User: The target is a bacterial type II toxin-antitoxin system mRNA interferase toxin of the RelE/StbE family.

Target sequence: MLRIIFKTAMGSWQLKMAKTFKEILEDLKKADKKRYKKLVEKLELFTKELLEALEKGKPVSKKYRLHQLQNFRYKGILYPDAYDAHLGGDTLLIFLIDKSSKTVIYLFLGSHSELFK

Starting minibinder: MIVILVAPREDPEEVVKRWARRRYGPDALVFVFIDENGRAVVYILDDKGRERRVRLRVRFVERRQ

Modelled complex:
């Protein structure tokens, strides 16, 4: 008798948010709540599309210009396998994709000038 | 187990987001993932900066005859 395992039907990919990512969001919320709310909407839309795309093995919309970064550094730390997505309005999301654990890890948010110093 | 009732014309993801924001704060960051059987995983960054993951069920309200 074959039984369908429901945990795979809920999707096997998961999301984690680094401490740095959460700190950036909290700082933005305190400094500019209007900008924070717009960013939250963009994050929610992108995240839904990203995790569905990873689960189904297909690309996200080209508008996000999703690509892997070369030698990304932030505050002296090198992230050689980080990805970049453009959320609109000069806002970039930097994240990791860990295929072995099927986990996306959100690292940084910011403008190009804030993230690529 | 949390069960969220959804009217036939409503978007179940928007209903779950409203529920999450009532419970965890109006400014919470909320990601909702619902499968074809109405099982949902909800990722939340609440208004105090705490990360939460909630499993719940979505059920559609049946039509009245």
């Amino acid at each position: 008798m074959l039984r369908i395992i429901f945990k795979t039907a809920m999707g096997s990919w998961q999301l984690k948010m680094a401490k740095t990512f959460k700190e950036i969001l909290e700082d933005l919320k305190k400094a500019d709540k209007k900008r924070y709310k717009k960013l939250v909407e963009k994050l929610e839309l992108f995240t839904k599309e990203l995790l569905e795309a990873l689960e189904k093995g297909k690309p996200v919309s080209k508008k996000y210009r999703l690509h892997q970064l070369q030698n990304f550094r932030y505050k002296g730390i090198l992230y050689p396998d980080a990805y970049d997505a453009h959320l609109g309005g000069d806002t970039l999301l930097i994240f990791l994709i860990d295929k072995s654990s099927k986990t996306v890890i959100y690292l940084f948010l910011g403008s190009h000038s804030e993230l690529f110093k | 187990m949390i069960v969220i009732l959804v009217a036939p014309r409503e978007d179940p993801e928007e209903v779950v987001k409203r529920w999450a924001r009532r419970r965890y704060g109006p400014d919470a960051l909320v990601f909702v993932f619902i499968d074809e059987n109405g099982r949902a995983v909800v990722y939340i960054l609440d208004d105090k900066g705490r990360e939460r993951r909630v499993r719940l069920r979505v059920r559609f309200v049946e039509r009245r005859q």

Model: All structures and outcomes here are computed, with binding judged from predicted complexes and their interface scores rather than measured.

User: What does D35N+N37I do to the binder?

Model: D35 is in the second strand and N37 in the following loop. The starting design has no reliable placement on the target, so neither has contacts to assign. The variant is about level by the score and is not kept. Removing a charge and adding a hydrophobic side chain here leaves the placement just as uncertain.

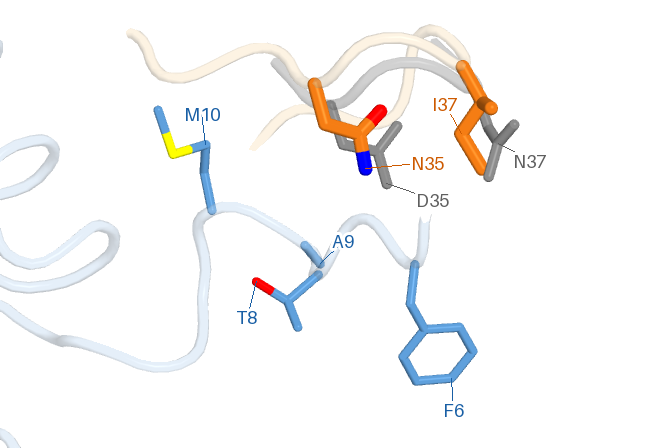
D35N+N37I near target F6, T8, A9 and M10, with old side chains gray, new ones orange and target residues blue. Throughout, dashed lines are the polar contacts of just the one model drawn; the text goes by what most predictions agree on, which may be fewer bonds.

User: And F31W+E36V?

Model: Binder F31, in the second strand, and E36, in the loop, also lack dependable contacts. This variant is inferior by the score, so the starting design stays. Its position is unresolved too, leaving no contacts to explain the drop.

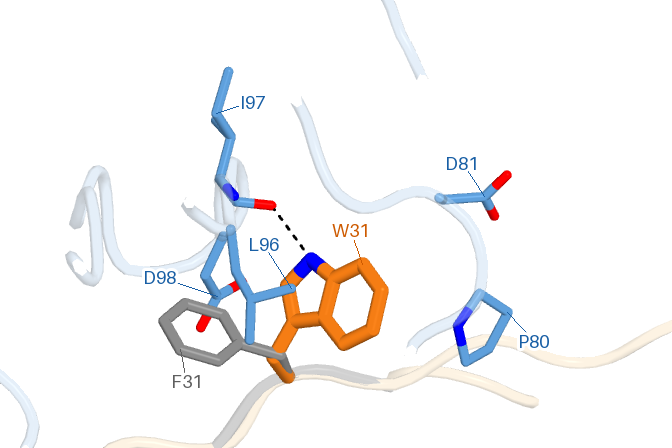
F31W near target P80, D81, L96, I97 and D98, with the old binder laid onto the new pose.

User: What about Y43K, in the third strand?

Model: Binder Y43 has no trustworthy contacts to begin with. By the score the variant is far superior, and it becomes the best design so far. The complex now has a defined arrangement, with K43 hydrogen-bonding to the backbone of target L15. A slender, flexible lysine may reach that strand's backbone where a bulky tyrosine ring fits poorly.

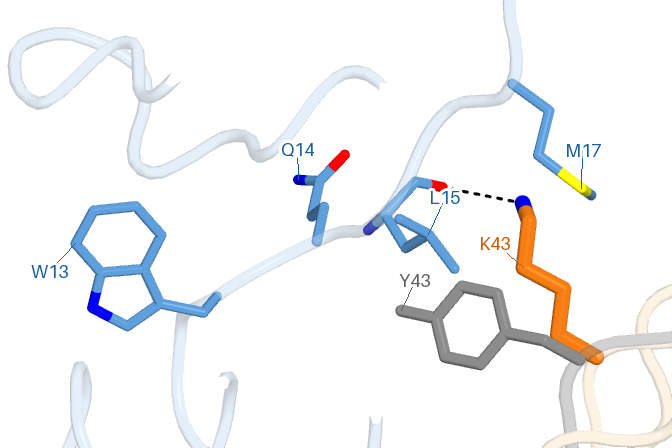
Y43K with target W13, Q14, L15 and M17.

User: With K43 in place, how does A28I+F31W fare?

Model: Binder A28, in a loop, only grazes target V40 and E44, while F31 rests against target L15, E44 and T47. The variant is far inferior by the score and is dropped. It no longer settles on the target convincingly. Both edits add bulk, so crowding is plausible, though either could be responsible.

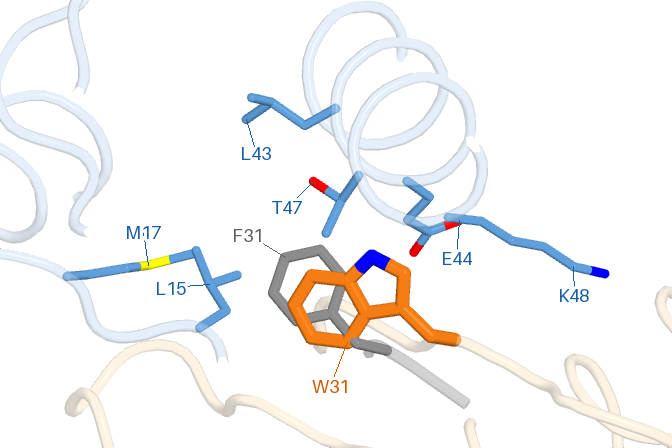
F31W with target L15, M17, L43, E44, T47 and K48.

User: What happens with L45I+E51Q?

Model: Binder L45, in the third strand, lies against target M17 and K22. E51, in the fourth, touches M17 and forms a salt bridge with K22. The result is far inferior by the score, and Y43K alone remains the best design so far. The placement becomes unreliable. Glutamine lacks the charge for that bridge and isoleucine branches closer to the backbone, so both may disturb the same patch.

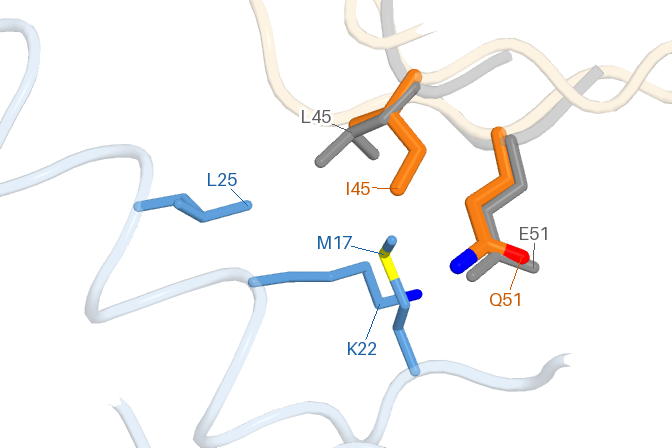
L45I+E51Q with target M17, K22 and L25.

User: How about D47E?

Model: Binder D47 sits in a loop and makes a backbone hydrogen bond to target K29. Lengthening it gives a design that is inferior by the score and is not kept. E47 retains that bond, so the contacts do not explain the loss. The shorter aspartate may suit the loop's shape better.

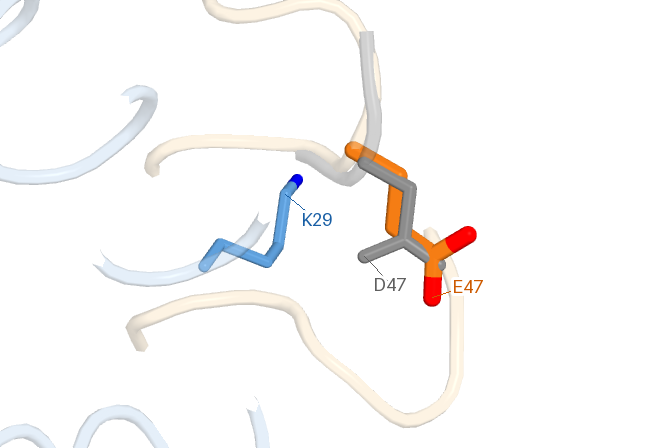
D47E with target K29.

User: What does R21L+E36Y do?

Model: Binder R21, on the helix, forms a salt bridge with target E44, and E36 brushes target F6, K7 and T8. By the score this pair is far inferior, and it is discarded. L21 has no lasting target contact, while Y36 only skims target L2, I5 and F6. Trading a charge pair for little new packing is a likely cause, although neither edit is tested alone.

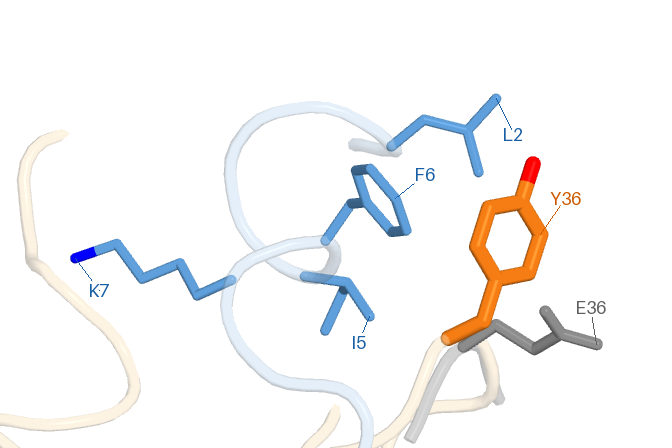
E36Y with target L2, I5, F6 and K7.

User: And I34E+E51V?

Model: Binder I34, in the second strand, leans on target F6, and E51 has its contacts with target M17 and K22. The variant comes out far inferior by the score and is set aside. No dependable binding arrangement remains. Putting a charge beside an aromatic ring and removing the partner of a lysine could each be costly.

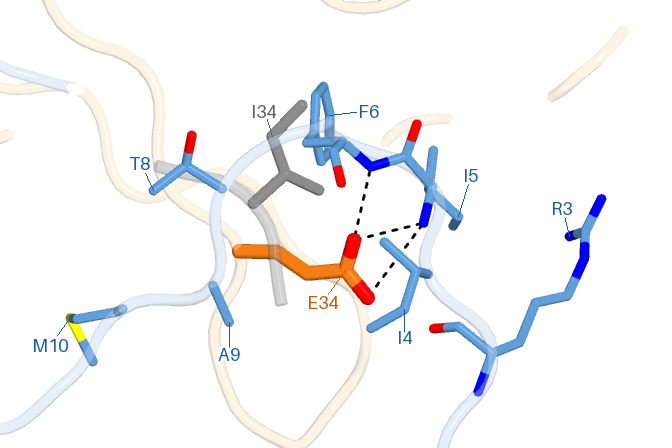
I34E with target R3, I4, I5, F6, T8, A9 and M10.

User: What about V30A+F60G?

Model: Binder V30, in the second strand, makes a backbone hydrogen bond to target E44. F60, in the fourth, lies against target I4 and F6. This one is inferior by the score and is not carried forward. A30 keeps the bond, but G60 makes no persistent contact. Binder L29 also shifts from target E44 to L25 and Y36, and binder D27 meets target K29. Those gains apparently fail to offset the lost packing or a possibly looser sheet.

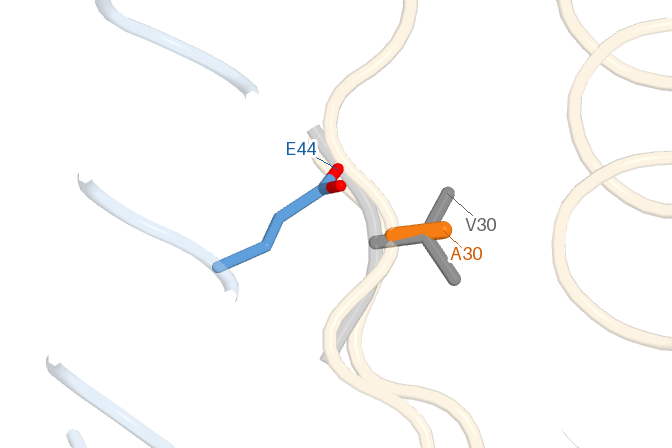
V30A with target E44.

User: How does E13D+F33Q turn out?

Model: Binder E13, on the helix, touches target K48 and forms a salt bridge with it. F33, in the second strand, contacts target M10 and L51. The variant is superior by the score, making Y43K+E13D+F33Q the best design so far. D13 preserves the bridge, while Q33 stays against L51 and hydrogen-bonds to the backbone of target W13, which phenylalanine's side chain cannot do. Binder F31 and K43 also gain contact with target M17, and binder D35 with M10. The fit may be closer overall, but the credit belongs to the pair.

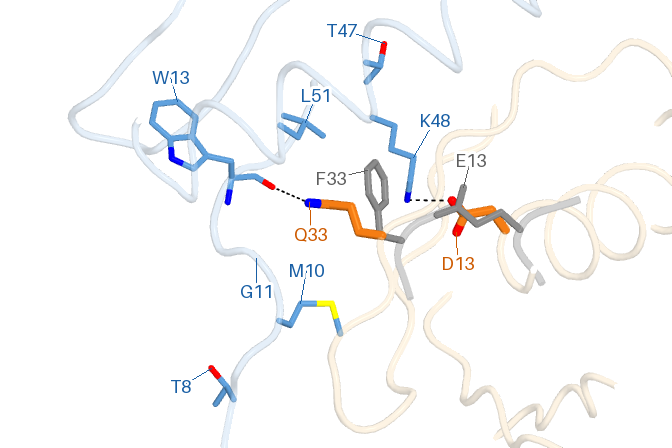
E13D+F33Q with target T8, M10, G11, W13, T47, K48 and L51.

User: From that design, what does R39W+E51R do?

Model: Binder R39, in the third strand, has only glancing contact with target M10. E51 touches target M17 and K22, pairing with the lysine's charge. The score rates the variant far inferior, so neither edit is kept. Its position on the target becomes uncertain. Arginine at 51 would face a like charge, a plausible cause, though the bulky tryptophan may contribute.

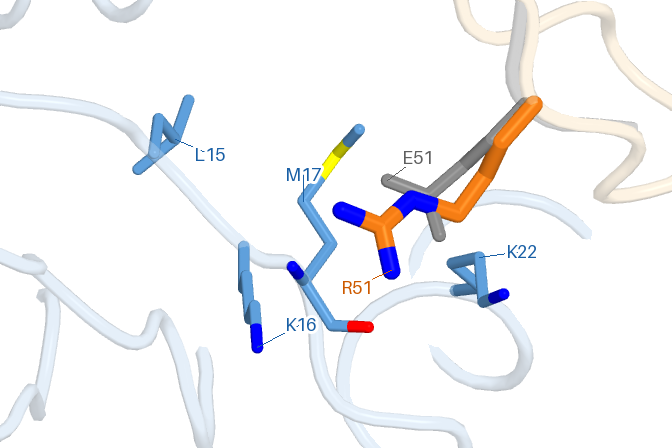
E51R near target L15, K16, M17 and K22, with the variant laid onto the earlier design's pose.

User: And D13E+F31L?

Model: Binder D13 bridges to target K48, and F31 now nestles among target L15, M17, L43, E44 and T47. The pair is far inferior by the score and is dropped. E13 keeps the bridge, but L31 no longer reaches M17 or L43, and binder L29 loses L43 too. That suggests leucine underfills the ring's space, although the edit at 13 may share the cost.

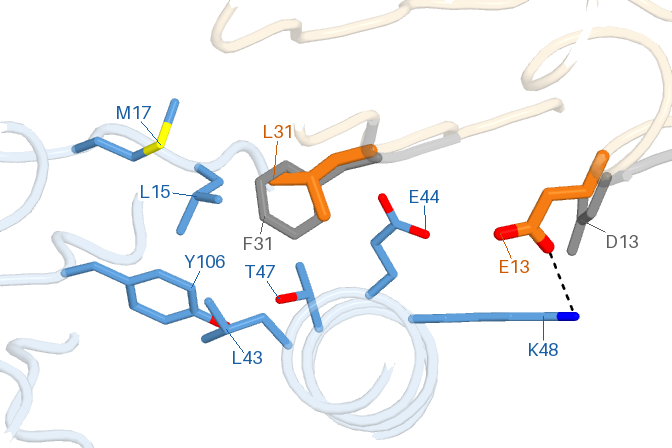
D13E+F31L with target L15, M17, L43, E44, T47, K48 and Y106.

User: What about N37E?

Model: Binder N37, in its loop, has no consistent contact with the target. The variant is roughly equal by the score, and the best design so far stands. E37 finds no regular partner either, which probably explains why the added charge matters little.

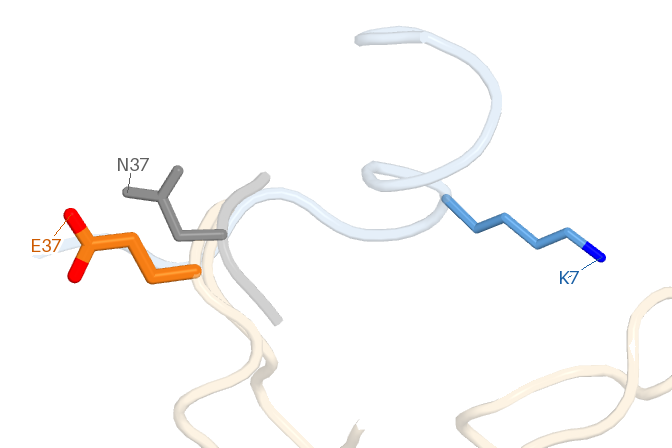
N37E with target K7.

User: What does D47Q do?

Model: Binder D47 still has its backbone hydrogen bond to target K29. By the score, glutamine here is inferior, so aspartate stays. Q47 only brushes K29, and the bond from binder Q33 to target W13 also disappears. Since glutamate keeps the charge and also falls short, side-chain length may matter in this loop.

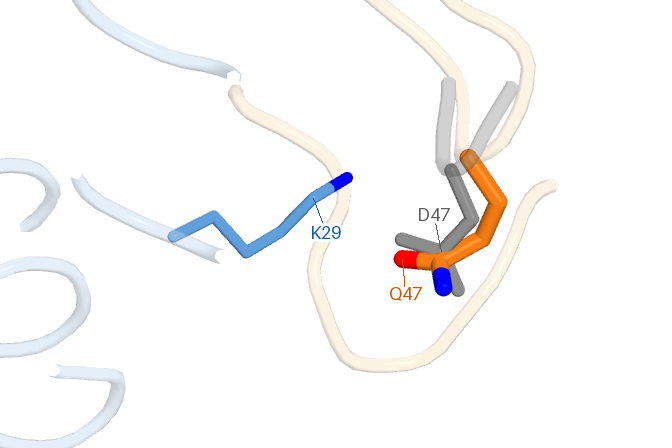
D47Q with target K29.

User: How does F31M+E51Q fare?

Model: Binder F31 occupies the patch around target L15, M17 and L43, and E51 pairs with target K22. This variant is far inferior by the score and is not retained. The prediction cannot place it reliably. Swapping a rigid ring for a flexible chain while neutralizing the acid may loosen both contact points.

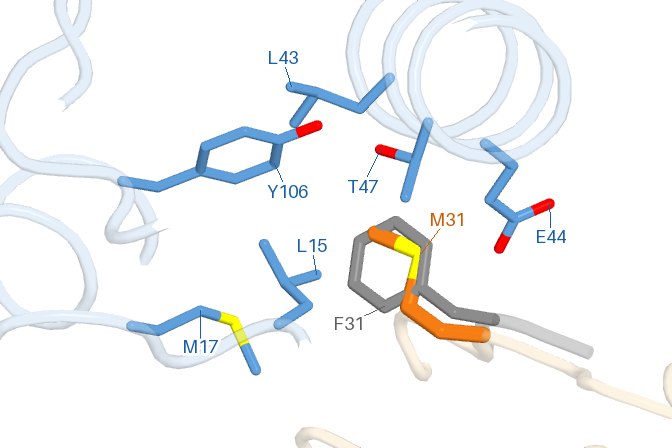
F31M with target L15, M17, L43, E44, T47 and Y106.

User: And I4V+L5D?

Model: Binder I4 and L5 are in the first strand, and neither keeps in contact with the target. The variant is superior by the score, so both edits join the best design so far. V4 and D5 make no lasting target contact either, so contacts do not account for the gain. An indirect effect on the binder's fold or charge is possible.

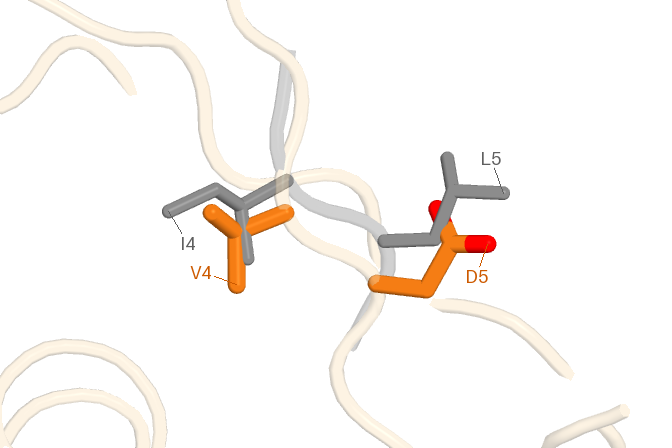
I4V+L5D, with no target residue close enough to be drawn.

User: What happens with F31Q+K43F?

Model: Binder F31 sits against target L15, M17, L43, E44 and T47. K43 hydrogen-bonds to the L15 backbone and touches M17. The outcome is far inferior by the score, and both edits are discarded. The complex loses its defined arrangement. A polar amide probably suits the largely hydrophobic patch poorly, and phenylalanine at 43 restores a ring like the starting tyrosine, but their effects cannot be separated.

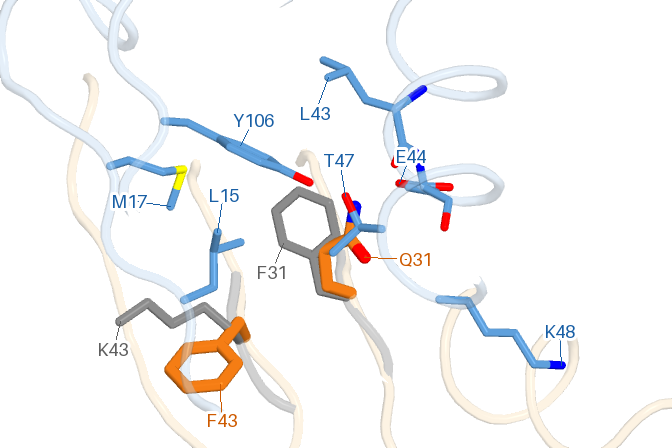
F31Q+K43F near target L15, M17, L43, E44, T47, K48 and Y106, with the variant laid onto the earlier design's pose.

User: Which design is best overall?

Model: It carries I4V+L5D+E13D+F33Q+Y43K. It is far superior to the start by the score, and its interface is predicted with confidence.

Final sequence: MIVVDVAPREDPDEVVKRWARRRYGPDALVFVQIDENGRAVVKILDDKGRERRVRLRVRFVERRQ

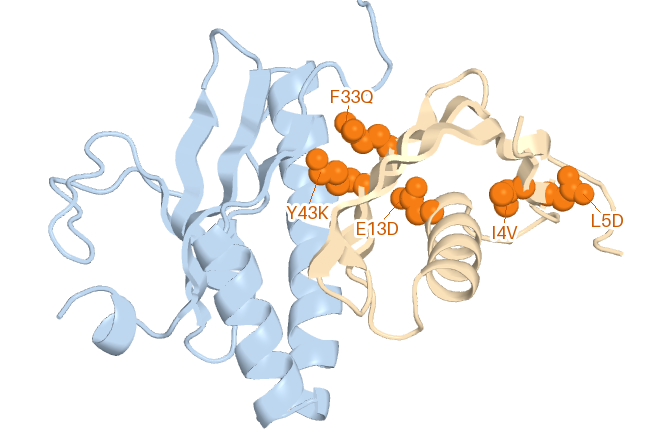
The whole final complex, with the target pale blue, the binder pale orange and side chains that differ from the start as orange spheres.

User: What does this target want from a binder?

Model: The predictions favor a hydrophobic center bordered by complementary charges. Binder F31 supplies an aromatic ring against target L15, M17 and L43, flanked by binder L29 against target V40 and L43 and binder L45 against target M17. Lysine at binder position 43, reaching the target's L15 backbone, is the only single edit with a large predicted gain. Binder Q33 lies against target M10 and L51, though its hydrogen bond to W13 is absent from the final model.

Around that center, the models favor acids facing the target's lysines: binder D13 with K48, D27 with K33 and K37, and E51 with K22. Target E44 takes positive partners, binder K17 and R21, plus a backbone hydrogen bond from binder V30. The short aspartate is preferred at binder position 47, by target K29.

The predictions argue against a ring at binder position 43, a longer side chain at 47, and giving up F31, E51 or R21. Those last three are only ever changed alongside another edit, so their individual importance remains an inference.